Computational redesign of a helical minibinder for a HIT domain-containing protein

Target, a HIT domain-containing protein from Stenotrophomonas chelatiphaga (possibly one domain of it): MPHCVVCAITSGQLEAHVVFENRHIVCFLDHMPINEGHILLCPREHLADITDLPDGLLAELMLAAKALANKLQGCLKCDGVSLLQNNGRFNELGHFHLHLFPRFQDDGFSWVSRGSRLAGREALARVDDLLRNAGD
Starting binder, an 85-residue minibinder: MSEKERRRLEFLRQQLEAIRELREAMRDPSVSEATKRRAESQVRYAAYLAMGQRGYDFEFDDDNADELIDLYERFLREEIRRLER

Everything said here about structure or binding was computed; none of it was measured at the bench. HIT proteins are a family of nucleotide-binding proteins named for their histidine triad motif.

The binder sat on a patch of the target built from helix residues (V5, A8, I9, S11), two strand residues (F28, L40) and several loops, chiefly M1 to C4, G12 to A16, D30 to M32 and G88 to G94. Two binder helices did most of the work. From helix 1, F11 covered the target's A8, Q13 and L14, while E17, A18 and E21 gathered around its H3. From helix 2, R38, S41 and Q42 met the loop from N91 to G94, Y45 and A46 lay against V5, and L49 reached I9, L14 and H31. Each mutant below was compared with the best design so far, called the reference.

1. The first edit was F11M, in helix 1. On predicted binding, the advantage went to the reference, which stayed in place. F11 had packed against the target's A8, Q13 and L14, whereas M11 could not be placed there with confidence. A likely reason is that methionine lacks the flat aromatic ring that had covered this patch.

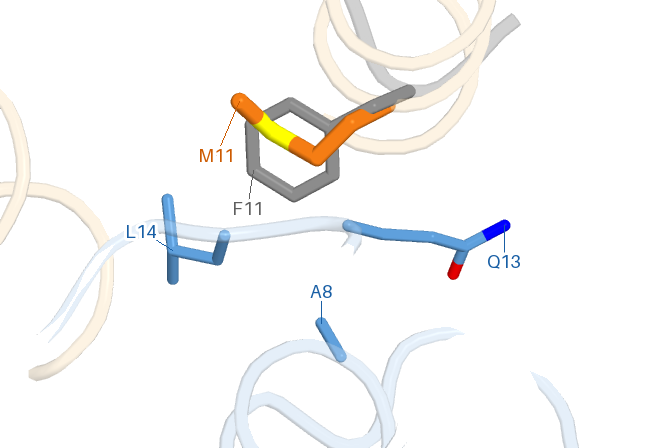
Close-up of F11M, with the old side chain gray, the new one orange and the target's A8, Q13 and L14 blue. In every panel, a dashed line is a polar contact in that particular model; the description keeps to bonds found in a majority of the models.

2. Next came L49D, in the middle of helix 2. With it swapped in, the binder ended up weaker by prediction, and the reference was kept. L49 had nestled against the target's I9, L14 and H31; D49 had no dependable position. Presumably a charged side chain was poorly suited to the nonpolar surface offered by I9 and L14.

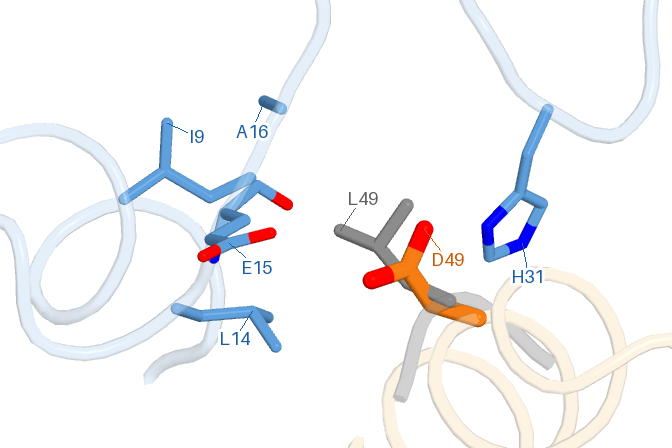
Close-up of L49D with the target's I9, L14, E15, A16 and H31.

3. The same position then received L49I. Its predicted affinity for the target was higher than the reference's, and it became the new reference. I49 still touched L14 and H31 but no longer I9. Nearby, the binder's Y45 moved its packing from H31 to M32, and S41 lost its hydrogen bond to E92. The contacts do not explain the gain; if anything, there were fewer of them.

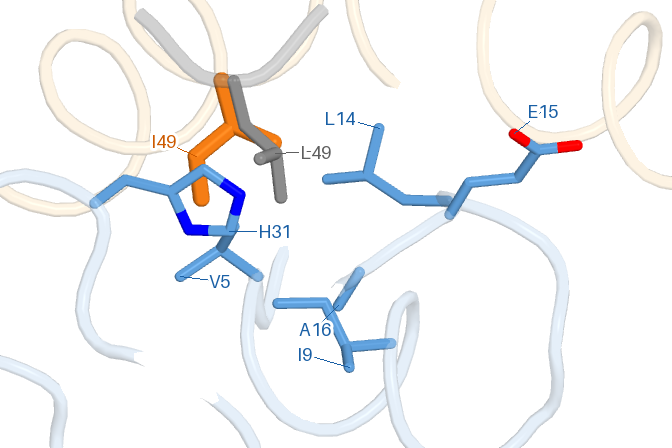
Close-up of L49I with the target's V5, I9, L14, E15, A16 and H31.

4. S41G altered helix 2 where it faces the target's E92. Against the reference, it was predicted to leave a poorer binder, so it was dropped. S41 had packed on E92, while G41 made only marginal contact with E92 and L93. R38 gained a hydrogen bond to the backbone of G88, evidently without making up the difference. Glycine has no side chain to offer, which may be why the edit cost binding.

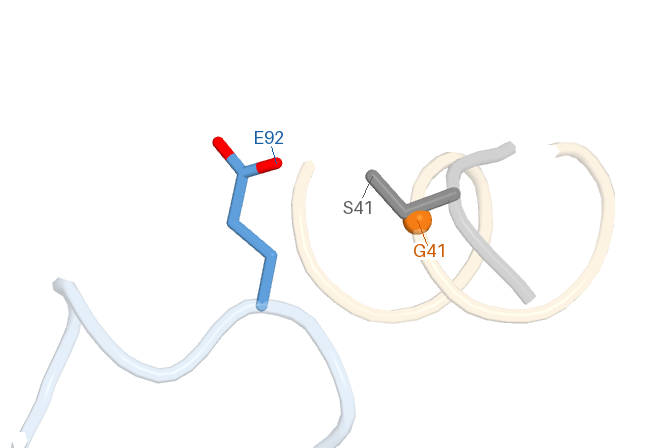
Close-up of S41G with the target's E92.

5. Y45M replaced a tyrosine in helix 2. Benchmarked against the reference, the mutant ranked equally for predicted binding and was not carried forward. Y45 had packed on the target's M32 and L93; M45 rested on V5, F28 and L93 instead. R38 gained a hydrogen bond to the backbone of G88 and S41 one to E92, while K4 lost its packing on E15. Methionine is also large and largely nonpolar, which probably let it stand in for the ring.

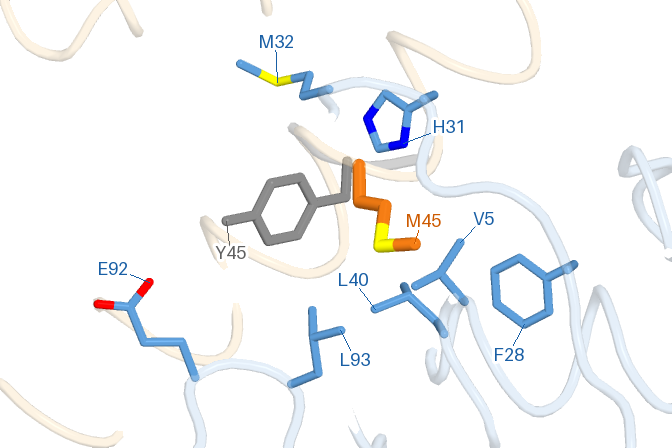
Close-up of Y45M with the target's V5, F28, H31, M32, L40, E92 and L93.

6. R38Q removed a positive charge from helix 2. Predicted binding was a tie, and the reference stayed. R38 had hydrogen-bonded to the backbone of the target's N91 and E92 and packed on E92, L93 and G94; Q38 kept only the packing on E92 and L93. Y45 gained a hydrogen bond to D30, while K4 and Q53 lost packing on E15. The arginine's charge seemingly was not essential here.

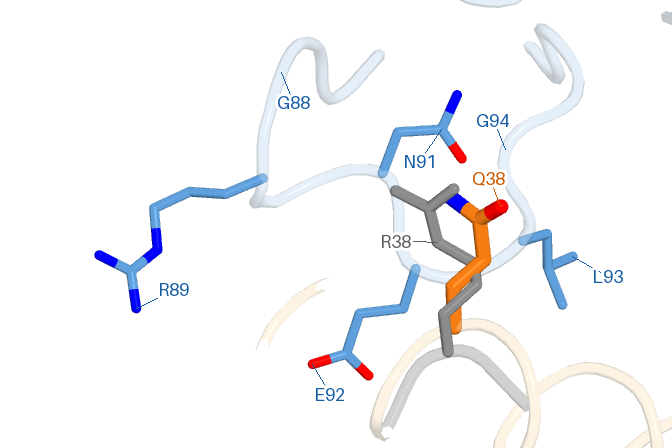
Close-up of R38Q with the target's G88, R89, N91, E92, L93 and G94.

7. E17D shortened an acidic side chain in helix 1. With it in place, the binder was predicted to bind just like the reference, which was retained. E17 had packed on the target's H3, and D17 only grazed it; Y45 also lost its contact with M32. The negative charge was preserved, and the packing given up probably counted for little.

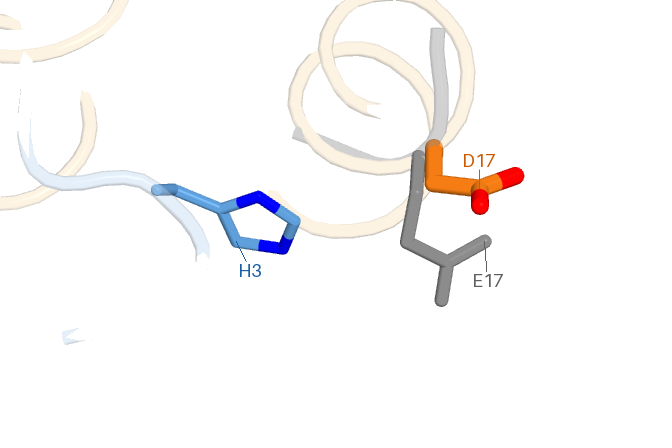
Close-up of E17D with the target's H3.

8. A50L enlarged a small residue in helix 2. Predicted affinity was similar to the reference's, and the edit was not kept. A50 had scarcely met the target's L14, whereas L50 packed against it, and the backbone of Y48 gained a hydrogen bond to H31. Against that, Y45 lost M32, A46 lost V5 and Q53 lost its packing on E15. The new nonpolar contact may simply have been offset by these losses.

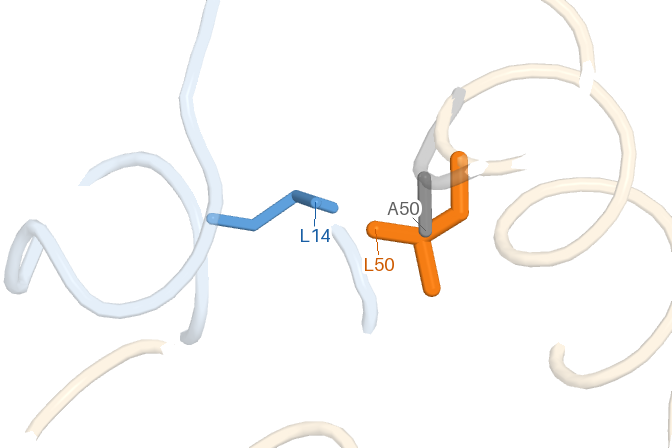
Close-up of A50L with the target's L14.

9. R38W put a bulky aromatic where the arginine had been. Against the reference, it was predicted to leave a poorer binder, and the reference stood. R38's hydrogen bonds to the backbone of N91 and E92, and its packing on E92, L93 and G94, gave way to a single hydrogen bond from W38 to the backbone of L93. Q42 gained packing on H3, but K4 lost its salt bridge with E15 and A46 its contact with V5. Tryptophan's bulk may have disturbed the surroundings.

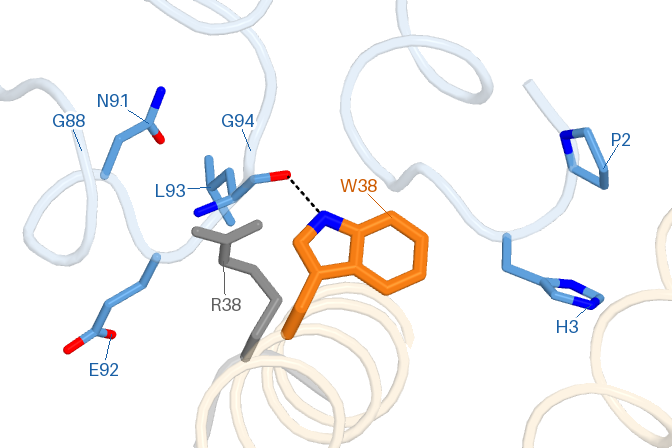
Close-up of R38W with the target's P2, H3, G88, N91, E92, L93 and G94.

10. I49V trimmed the isoleucine now in the reference. Benchmarked against it, the mutant ranked equally for predicted binding and was set aside. Both side chains packed on the target's L14 and H31. S41 gained a hydrogen bond to E92 and Y45 contacts with D30, while K4 lost packing on E15 and Y45 its contact with L93. Valine is likewise nonpolar and branched, only slightly smaller, which fits the tie.

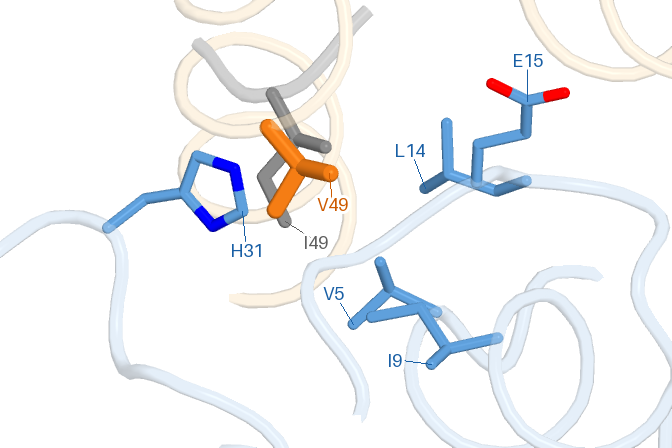
Close-up of I49V with the target's V5, I9, L14, E15 and H31.

11. E21K reversed a charge in helix 1. On predicted binding, the advantage lay with the reference, which was kept. E21 had held a hydrogen bond to the target's H3; K21 hardly touched that residue. A positively charged lysine is probably a less suitable partner for histidine than an acid.

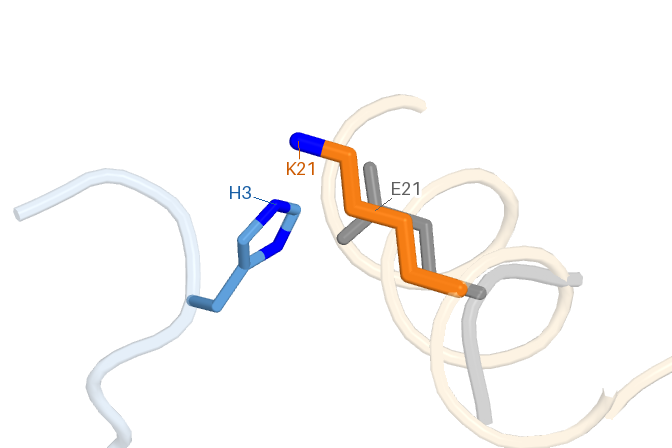
Close-up of E21K with the target's H3.

12. Y45D placed an acid where the tyrosine had been. Swapping it in left the binder far weaker by prediction, and the reference was retained. Y45 had packed on the target's M32 and L93, and D45 had no trustworthy placement. The likely cause is the exchange of a large ring for a small, charged group beside nonpolar residues.

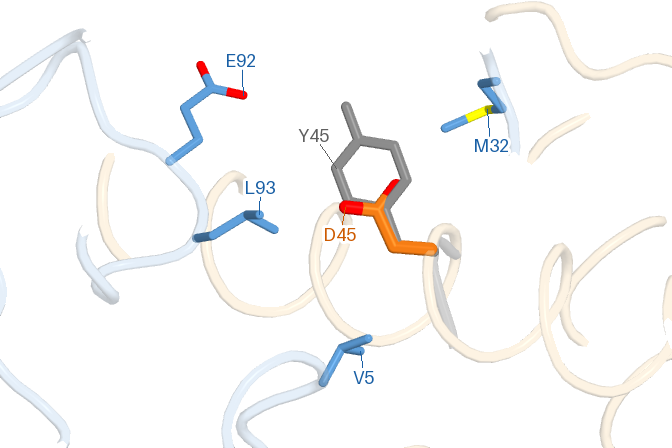
Close-up of Y45D with the target's V5, M32, E92 and L93.

13. S41D brought an acid to the position facing the target's E92. Predicted affinity was lower than the reference's, so the edit was discarded. S41 had packed on E92, but D41 made only slight contact with it, and A46 lost its packing on V5. Repulsion between two negative charges is the probable reason.

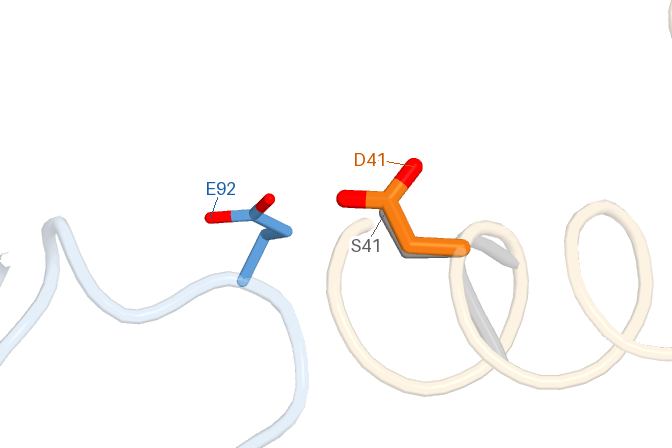
Close-up of S41D with the target's E92.

14. Q42N shortened an amide side chain in helix 2. Against the reference, it was predicted to leave a far better binder, and it became the new reference. Q42 had hydrogen-bonded to the backbone of the target's V5 and L93 and packed on C4 and L93. N42 kept both hydrogen bonds and the packing on L93, giving up C4. Elsewhere, R37 gained a salt bridge with E92 and Q53 lost its packing on E15. The new pairing of opposite charges may have helped, though the contacts do not fully account for so large a gain.

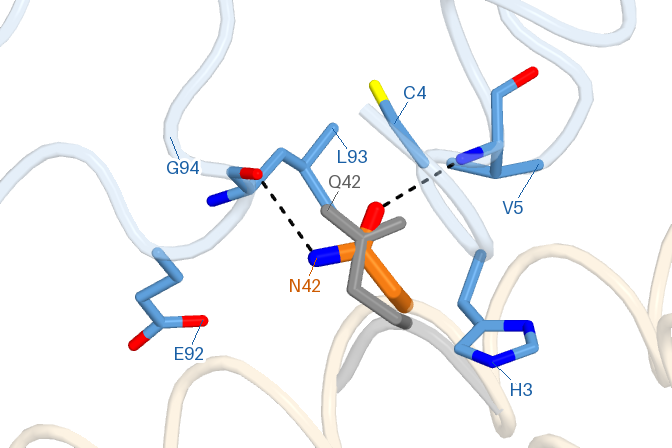
Close-up of Q42N with the target's H3, C4, V5, E92, L93 and G94.

15. R8F exchanged a charged residue in helix 1 for an aromatic one. Benchmarked against the reference, the mutant ranked higher for predicted binding and was carried forward as the new reference. R8 had made no lasting contact with the target, and F8 only brushed Q13 and L14. A nonpolar ring may suit the neighborhood of L14 better than a charge, but such light contact leaves the gain largely unexplained.

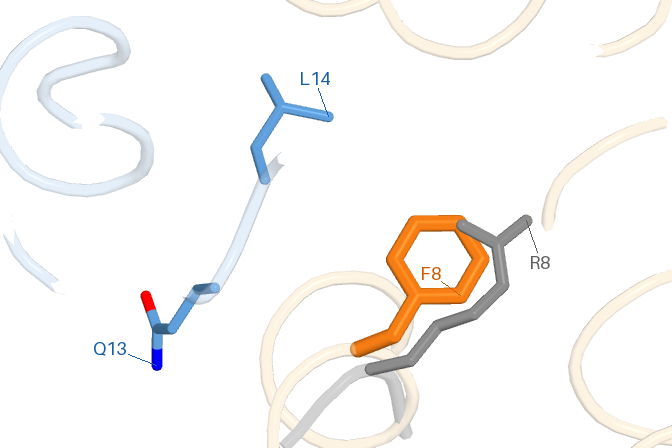
Close-up of R8F with the target's Q13 and L14.

16. R38E reversed the charge at position 38. Predicted binding was a tie, and the reference stayed. R38 had packed on the target's M1, L93 and G94 and hydrogen-bonded to the backbone of N91; E38 kept the packing on L93 and G94 alone. Apparently neither the positive charge nor that hydrogen bond was decisive.

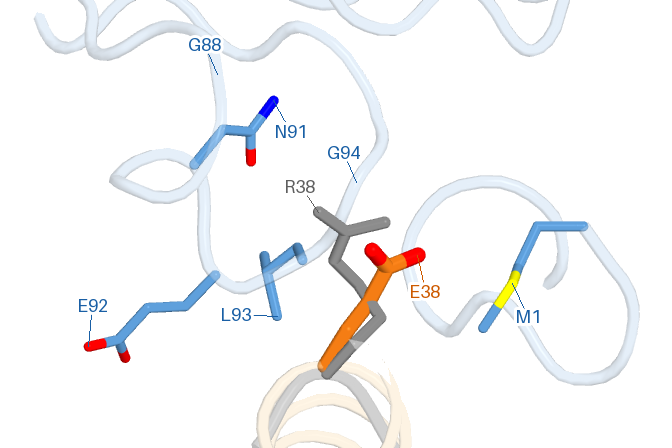
Close-up of R38E with the target's M1, G88, N91, E92, L93 and G94.

17. E21D kept the acid in helix 1 but shortened it. With this edit, the binder was predicted to bind just like the reference, which was retained. D21 preserved the hydrogen bond to the target's H3 and packed on it as well. R7 gained packing on G12, while E17 lost its own on H3. Keeping the negative charge probably explains the match.

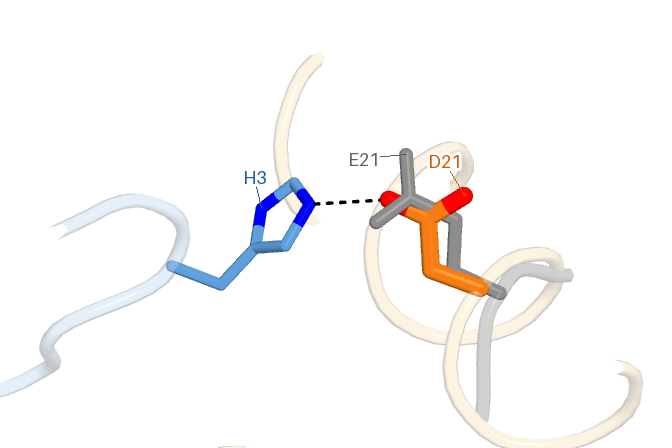
Close-up of E21D with the target's H3.

18. S41A removed a hydroxyl group from helix 2. Predicted affinity was similar to the reference's, and the edit was not adopted. S41 had both hydrogen-bonded to and packed on the target's E92; A41 kept the packing only. Y48 gained packing on H31, while R37 came close to R89, a pairing of like charges. The serine's hydrogen bond seems to have added little.

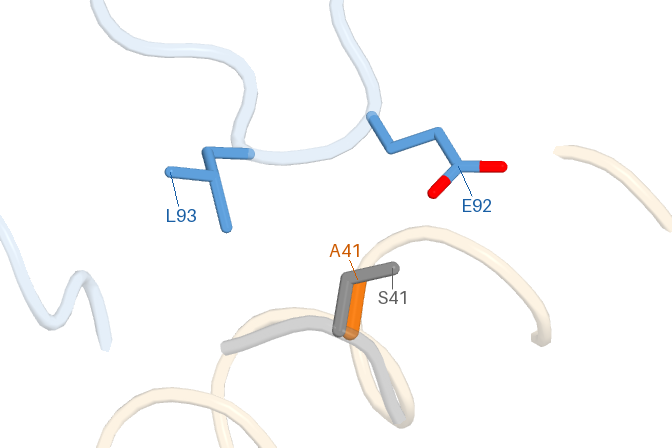
Close-up of S41A with the target's E92 and L93.

19. Y45M was tested again, this time on the current reference. It was predicted to leave the binder unchanged in strength, and the reference stood. Y45 had packed on the target's V5 and M32 and hydrogen-bonded to D30; M45 packed on V5, F28 and L93. Nonpolar contact appears to have made up for the lost hydrogen bond, as it may have done before.

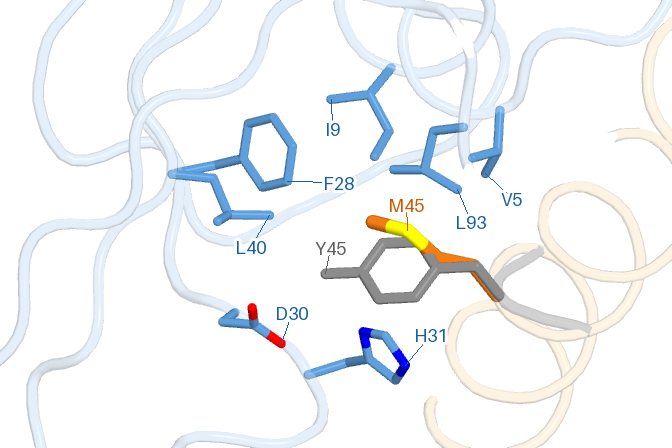
Close-up of Y45M with the target's V5, I9, F28, D30, H31, L40 and L93.

The best design overall was therefore the R8F mutant of trial 15, which carries R8F/Q42N/L49I and was predicted to bind far better than the starting binder.

Final binder: MSEKERRFLEFLRQQLEAIRELREAMRDPSVSEATKRRAESNVRYAAYIAMGQRGYDFEFDDDNADELIDLYERFLREEIRRLER

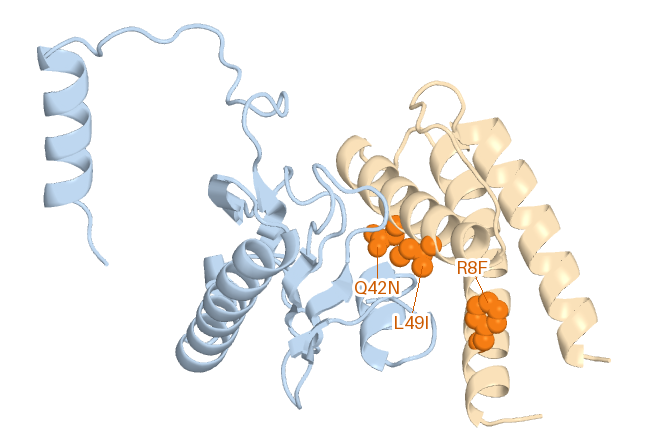
The whole final complex, target pale blue and binder pale orange, with the side chains that differ from the start shown as orange spheres.

What this target wants from a binder, as far as the predictions go, is a nonpolar core with well-chosen polar contacts around it. Position 49, against L14 and H31, favored a branched nonpolar side chain: isoleucine outranked leucine, valine matched isoleucine, and aspartate did worse. Position 45, near V5 and M32, accepted tyrosine or methionine but suffered badly with aspartate. Position 11, over A8, Q13 and L14, favored phenylalanine over methionine.

Among the polar positions, 42 favored asparagine over glutamine, with its hydrogen bonds to the backbone of V5 and L93. Position 21 favored an acid beside H3, either glutamate or aspartate, and not lysine. Position 41, facing E92, called for something small, serine or alanine, while glycine and aspartate both lost ground. Phenylalanine at position 8 was favored over arginine, for reasons that remain unclear.

Other positions were more forgiving. Position 38 took arginine, glutamine or glutamate equally well but not tryptophan, and neither E17D nor A50L changed the prediction. The predictions therefore favor avoiding acids against the nonpolar patch or next to E92, and lysine beside H3. They also caution against counting contacts, since some edits gained or lost several without any predicted change in binding.